User: What surface does this minibinder cover on its target, a DUF11 domain-containing protein from Thiotrichales?

Target: MFPKLHLFKKRDYAYLLVAASVIAGGIAIANTQTSKAPLQNTMTAYVVSVDQAGKEVLQPATEVEPGQTVEYQLTYENTGTNPLKDLIVTGPVPRVTAYIGKSAFTEAKAALQVSIDGGKTFENEPVKRMVKDANGKKVEKVIPPSAYTHLRWTMKEPLNAGEVQNFAYRSTVK

Starting binder: SIYEDFKAVYERLSKVPGVDLDAVRKKYDSLSEEMQETFIDFMDAFLFAVFMGQAGAFEALEEILNQ

Folding the sequences together gives this model.
Amino acid sequence: MFPKLHLFKKRDYAYLLVAASVIAGGIAIANTQTSKAPLQNTMTAYVVSVDQAGKEVLQPATEVEPGQTVEYQLTYENTGTNPLKDLIVTGPVPRVTAYIGKSAFTEAKAALQVSIDGGKTFENEPVKRMVKDANGKKVEKVIPPSAYTHLRWTMKEPLNAGEVQNFAYRSTVK
Amino acid sequence: SIYEDFKAVYERLSKVPGVDLDAVRKKYDSLSEEMQETFIDFMDAFLFAVFMGQAGAFEALEEILNQ
Repeated sequence: MFPKLHLFKKRDYAYLLVAASVIAGGIAIANTQTSKAPLQNTMTAYVVSVDQAGKEVLQPATEVEPGQTVEYQLTYENTGTNPLKDLIVTGPVPRVTAYIGKSAFTEAKAALQVSIDGGKTFENEPVKRMVKDANGKKVEKVIPPSAYTHLRWTMKEPLNAGEVQNFAYRSTVK
Repeated sequence: SIYEDFKAVYERLSKVPGVDLDAVRKKYDSLSEEMQETFIDFMDAFLFAVFMGQAGAFEALEEILNQ
């Protein structure tokens, strides 16, 4: 029996943000991945908390509440026999969350770029835009990480046969 | 603006196989401006759920569109 969703309750979106923590082999997402490649990926969500000793504890996310920190972990495996070159990994940031600056992480040799326009364009941090101040003068403003809509890693080396690479980033639930 | 936000989400939805784009547009147009923002947040959450491969994302979408 499926839960009923109502447009008027913001908490109804919470299960979409964390129920997606179910691992799915093979992804048909339209971003940087191809469904034809021998590339298997998973994405999981964890709620990050701190215990009494000050140590971070990650628990699989089943529900989230405003103010909680969520860490998304992406795992990519080359299940084929040939290297995969020019791999691009995209981490979308849900509108109801705010990206935590400098939380993007991978051990892979990869360049990180970010988008503030829904994944249309990507650029290096810091993101800067020319805006007019109170006097009409154009000044440069640094766009905060909370405005990011997507992260994108471009791998600098191939993902070799049988290799696994991991990527992670964090957001605060609004 | 809220309309620009809708256009951005709509463009992303257009790339997902099986989404009834006409139903999405009709639902958006039927809502008050306040509810349009909530609808955009739901569509974005749906896109995120599809990206993660969540089972049941399309059933959730269909329920929202038929309300």

Reply: It covers a largely hydrophobic stretch near the target's N-terminus, plus neighbouring strands and a loop bearing Arg95, mainly using its own third helix. Structures and binding effects here are model predictions, so experiments might disagree. Each round tests a binder substitution against the template, the best design so far.

User: What does Ala45Leu do in helix 3?

Reply: It gives a predicted gain and enters the template. Alanine touches only target Leu16, whereas leucine also reaches Tyr13 and Leu17, probably filling this hydrophobic patch better. Binder Phe42 gives up its own contact with Leu16.

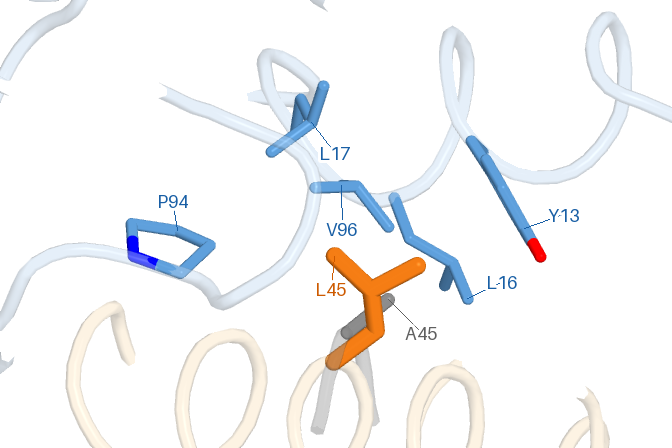
Ala45Leu, with the old side chain gray, the new one orange, and target residues including Tyr13, Leu16 and Leu17 blue. In every panel, a dashed line is a polar contact in that particular model; the discussion ignores those that don't recur across predictions.

User: And Phe42Lys, a turn earlier?

Reply: This is predicted to impair binding, so the template stands. Phenylalanine lies against target Leu7, Phe8, Asp12 and Tyr13. Lysine keeps Leu7 and forms a salt bridge with Asp12, but the binder shifts. The charge pair apparently cannot repay the lost packing.

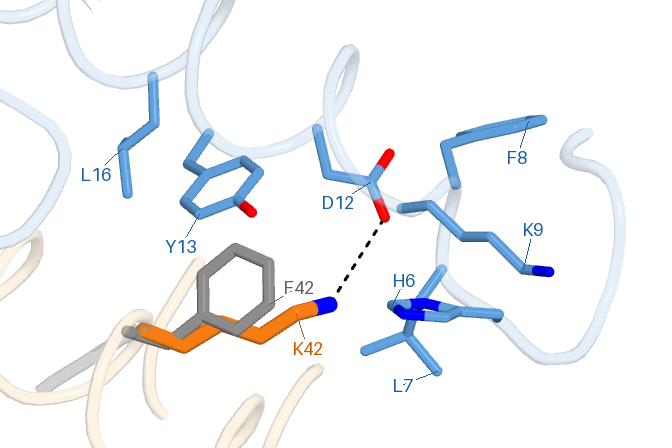
Phe42Lys beside target Leu7, Phe8, Asp12 and Tyr13.

User: How does Leu45Phe fare?

Reply: It is a much poorer predicted binder. Leucine nestles among target Tyr13, Leu16 and Leu17, but with phenylalanine the binder cannot be placed reliably. The rigid ring may be too bulky.

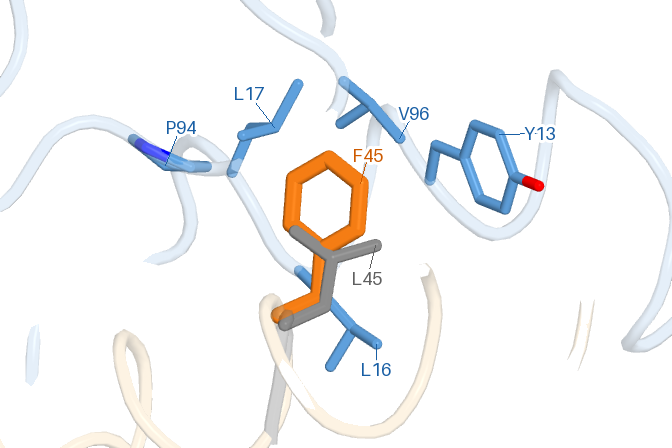
Leu45Phe overlaid on the template's pose, with target Tyr13, Leu16 and Leu17.

User: What about Glu37Pro, early in helix 3?

Reply: It is predicted to be beneficial and is carried forward. Glutamate's salt bridge to target Arg95 disappears, and proline makes no lasting contact. However, binder Phe42 gains target Lys10, while binder Ala60 and Glu63 engage target Tyr13. Proline often suits a helix's first turn and may help seat this one.

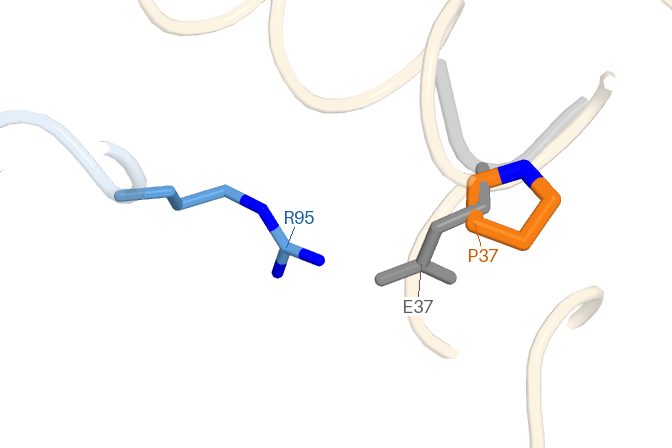
Glu37Pro with target Arg95.

User: What follows from Asp41Ile in the same helix?

Reply: A large predicted loss follows, with no dependable binding arrangement. Aspartate pairs with target Arg95 and touches Val96. Isoleucine cannot form that salt bridge, which may be the cost.

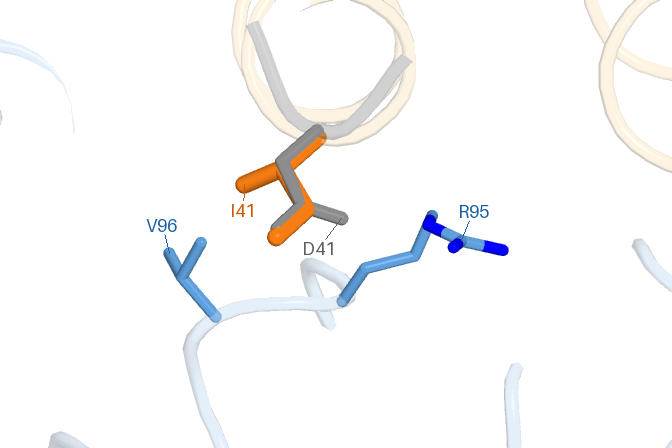
Asp41Ile overlaid on the template's pose, with target Arg95 and Val96.

User: And Gln67Phe, at the binder's C-terminus?

Reply: It is predicted to be strongly deleterious. Glutamine hydrogen-bonds to target Tyr13, whereas phenylalanine finds no stable partner. The binder moves, separating its Leu45 from target Tyr13 and its Phe48 from target Leu17, so the polar end may help position it.

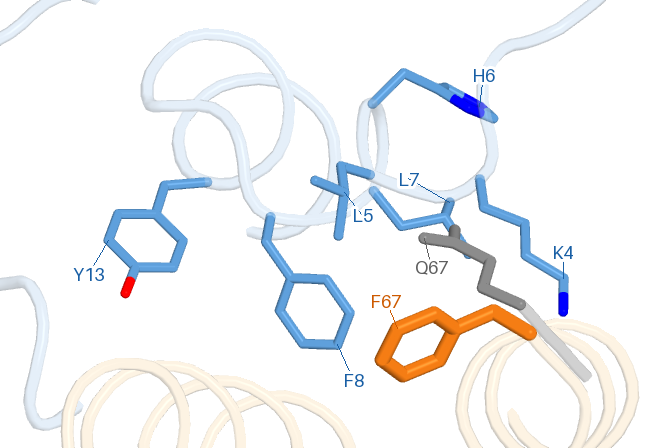
Gln67Phe with target Leu7, Phe8 and Tyr13.

User: What does Ile64Val do in helix 4?

Reply: It makes a poorer predicted binder. Isoleucine rests on target Phe8 and Tyr13, while valine only grazes Leu7, suggesting it is too short. Binder Ala60 and Glu63 also lose their hold on Tyr13.

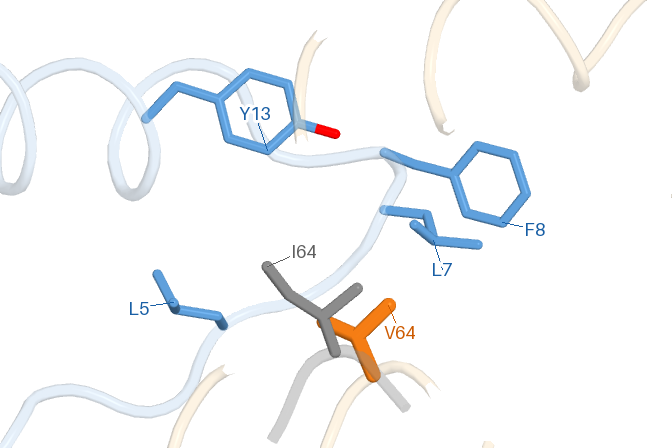
Ile64Val with target Leu7, Phe8 and Tyr13.

User: How about Gln54Phe, in the loop after helix 3?

Reply: The predicted loss is large. Glutamine touches target Leu16 and Ala19 and hydrogen-bonds to their backbone. Phenylalanine keeps both neighbours and adds Tyr15, but lacks the hydrogen bonds, which seem to matter more than extra packing.

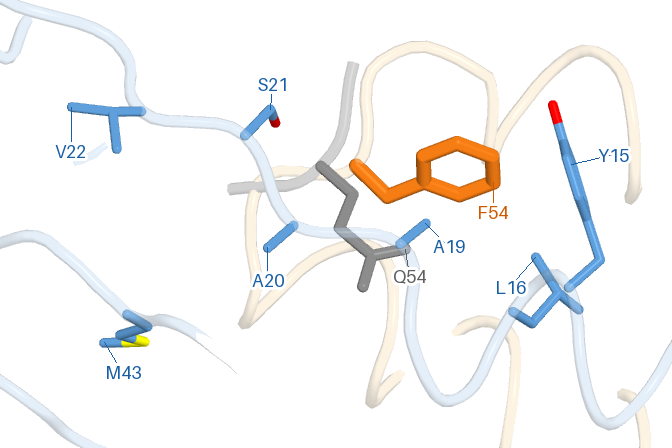
Gln54Phe with target Tyr15, Leu16 and Ala19.

User: And Phe39Leu, back in helix 3?

Reply: It is predicted to impair binding severely. Phenylalanine only brushes target Phe8. Leucine settles against Leu7, but the binder shifts and its Phe42 loses target Phe8 and Lys10. The ring may support the binder's own shape, since its slight target contact explains little.

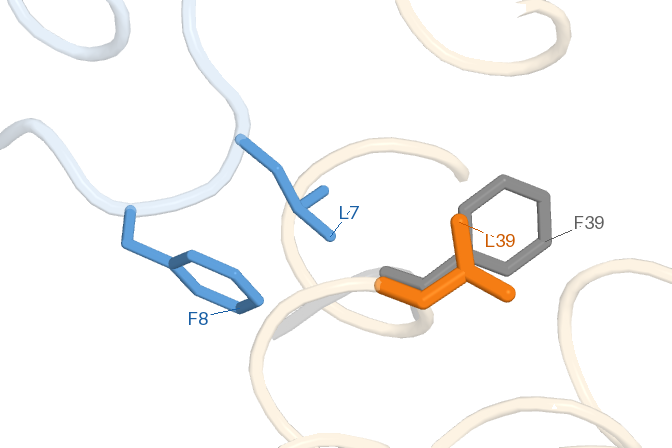
Phe39Leu with target Leu7 and Phe8.

User: What happens with Asp41Glu?

Reply: This round brings a large predicted loss and no reliable placement. The charge is preserved, so aspartate's fit against target Arg95 and Val96 probably depends on its shorter length too.

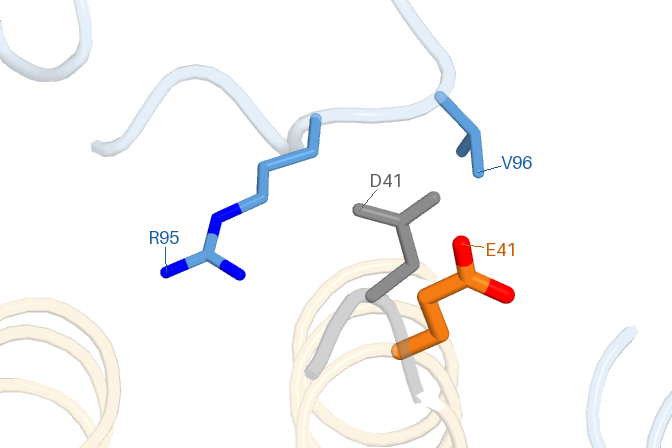
Asp41Glu with target Arg95 and Val96.

User: And Leu45Tyr?

Reply: It is a far poorer predicted binder. No trustworthy arrangement replaces leucine's fit against target Tyr13, Leu16 and Leu17. Together with alanine and phenylalanine, this suggests a space suited to a medium aliphatic side chain.

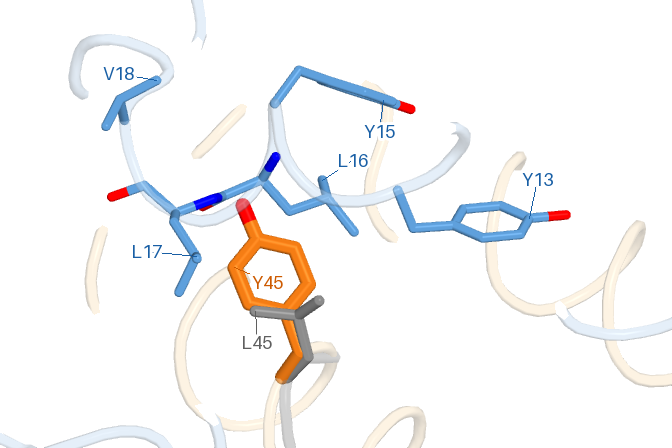
Leu45Tyr overlaid on the template's pose, with target Tyr13, Leu16 and Leu17.

User: What about Phe48Tyr, further along helix 3?

Reply: It is predicted to be highly deleterious, leaving the binder's position uncertain. Phenylalanine sits among target Leu17, Tyr72, Pro92 and Pro94. An added hydroxyl may lack room or a partner in this mostly nonpolar pocket.

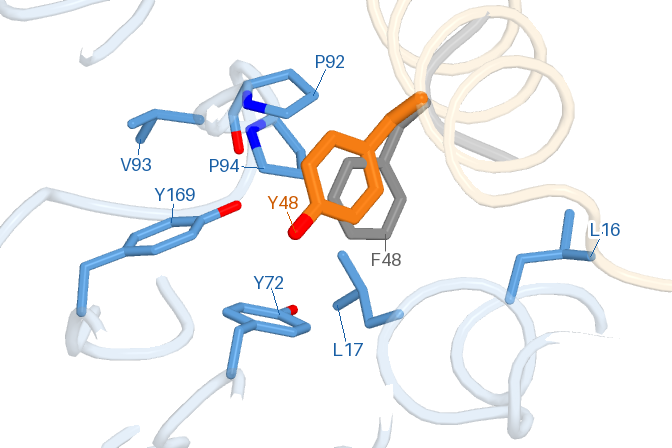
Phe48Tyr overlaid on the template's pose, with target Leu17, Tyr72, Pro92 and Pro94.

User: How does Met35Asp fare at the start of that helix?

Reply: It causes a large predicted loss. Both side chains touch target Phe8, but with aspartate the binder moves and its Phe42 loses target Phe8 and Lys10. A carboxylate is probably a poorer neighbour for that ring than nonpolar methionine.

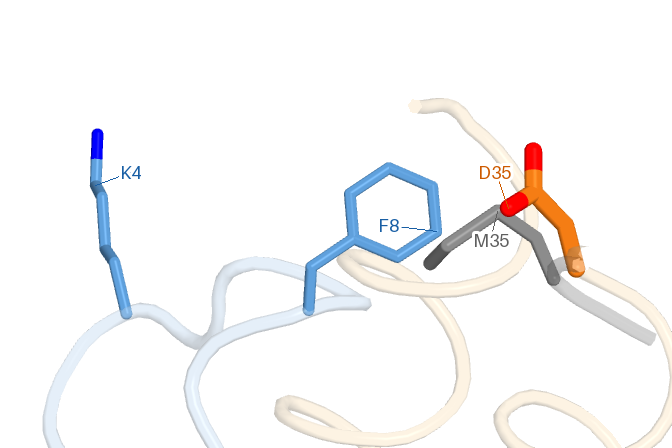
Met35Asp with target Lys4 and Phe8.

User: And Glu34Arg, in the preceding loop?

Reply: The substitution is predicted to impair binding greatly, and no convincing complex emerges. Glutamate has no persistent target partner, so contacts do not explain the cost of reversing its charge.

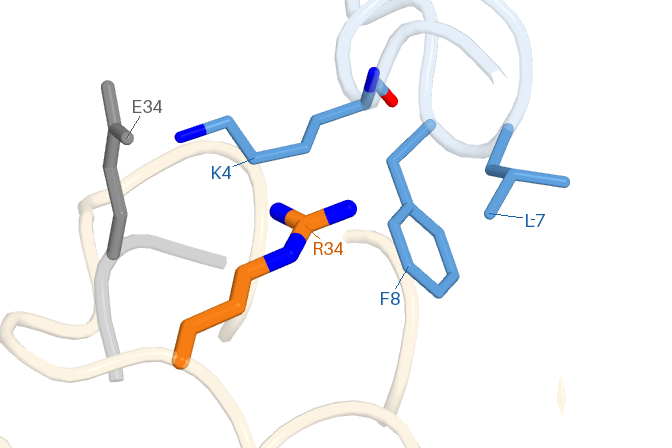
Glu34Arg overlaid on the template's pose, with target Lys4, Leu7 and Phe8.

User: What does Gly53Leu do, just past helix 3?

Reply: It yields a much poorer predicted binder. Glycine skims target Ser21, Val22 and Ile23, and leucine merely skims Ile23 and Ile27. The binder repositions, taking its Leu45 away from target Leu17. This turn may need glycine's backbone freedom.

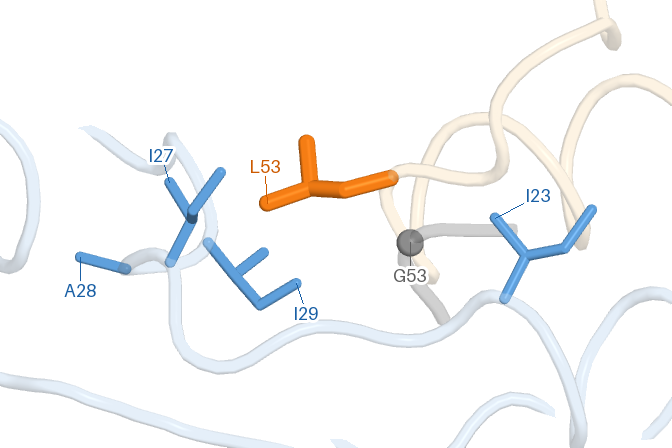
Gly53Leu with target Ile23, Ile27, Ala28 and Ile29.

User: And Gln54Glu, next door?

Reply: A large predicted loss results. Glutamine's hydrogen bonds to the backbone of target Leu16 and Ala19 vanish, leaving glutamate in faint contact with Ala19 and Ala20. Like phenylalanine, glutamate has no side-chain donor for backbone carbonyls, a likely shared cause.

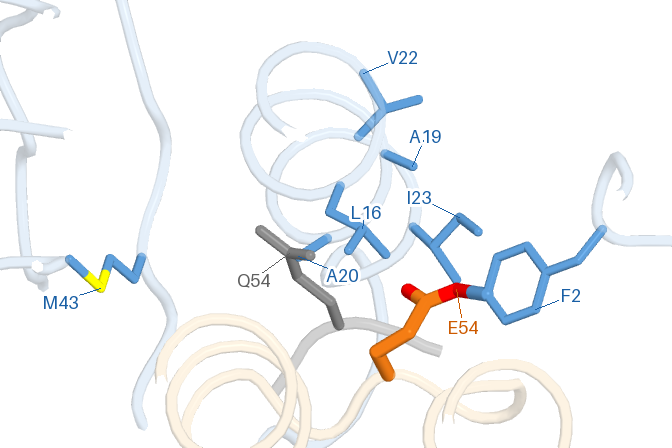
Gln54Glu with target Leu16, Ala19 and Ala20.

User: What about Leu31Ala, in the loop before helix 3?

Reply: It is predicted to be strongly deleterious, with no well-defined binding position. Leucine leans on target Phe8, and alanine is probably too small to cover that ring.

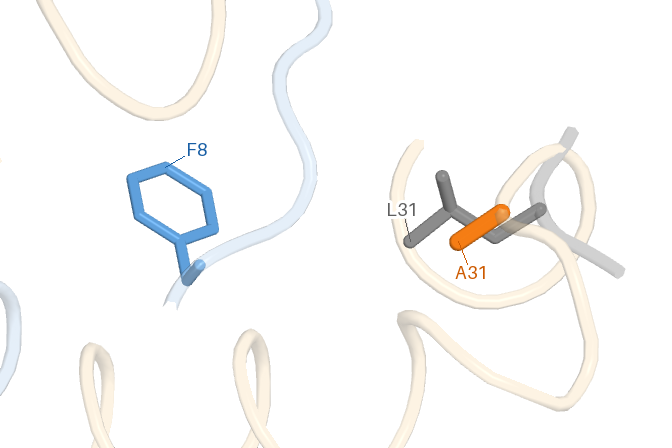
Leu31Ala overlaid on the template's pose, with target Phe8.

User: How does Phe42Leu fare?

Reply: It is predicted to improve binding and joins the template. Phenylalanine contacts target Phe8, Lys10 and Tyr13, and leucine retains Lys10 and Tyr13. Contacts alone do not explain the gain, though leucine may fit more easily while staying nonpolar, unlike lysine.

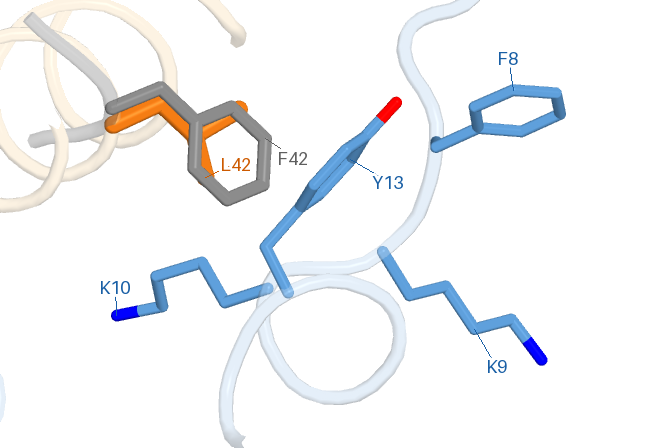
Phe42Leu with target Phe8, Lys10 and Tyr13.

User: Which design ranks best overall?

Reply: The one combining Glu37Pro, Phe42Leu and Ala45Leu, a far better predicted binder than the start, with a confidently modelled interface.

Its sequence: SIYEDFKAVYERLSKVPGVDLDAVRKKYDSLSEEMQPTFIDLMDLFLFAVFMGQAGAFEALEEILNQ

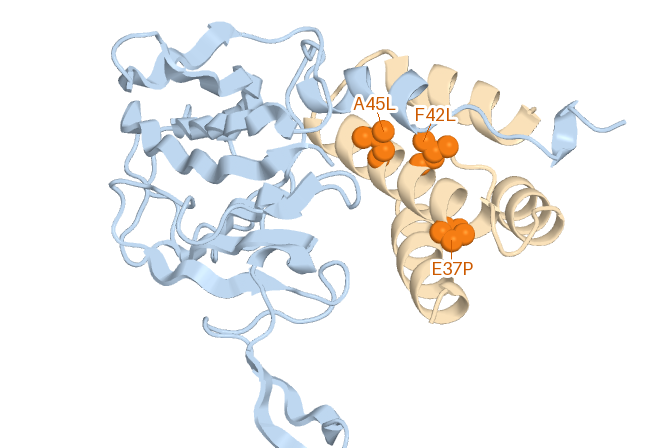
The whole complex, with the target pale blue, the binder pale orange, and side chains differing from the start as orange spheres.

User: What does this target want from a binder?

Reply: The predictions favor a closely fitted hydrophobic face on helix 3: Leu42 against target Lys10 and Tyr13, Leu45 against target Tyr13, Leu16 and Leu17, and Phe48 in the pocket by target Tyr72, Pro92 and Pro94. Polar anchors flank it, with the binder's short, acidic Asp41 pairing with target Arg95 and Lys10, and its Gln54 amide bonding to the target backbone.

Around that core, they favor proline at binder position 37, glycine at 53, glutamate at 34, glutamine at 67, and sizeable nonpolar side chains at 31, 35, 39 and 64. They argue against aromatic rings at 45, 54 or 67, a hydroxyl at 48, the tested charges at 35, 42 and 54, a longer or nonpolar residue at 41, and trimming 31, 39 or 64.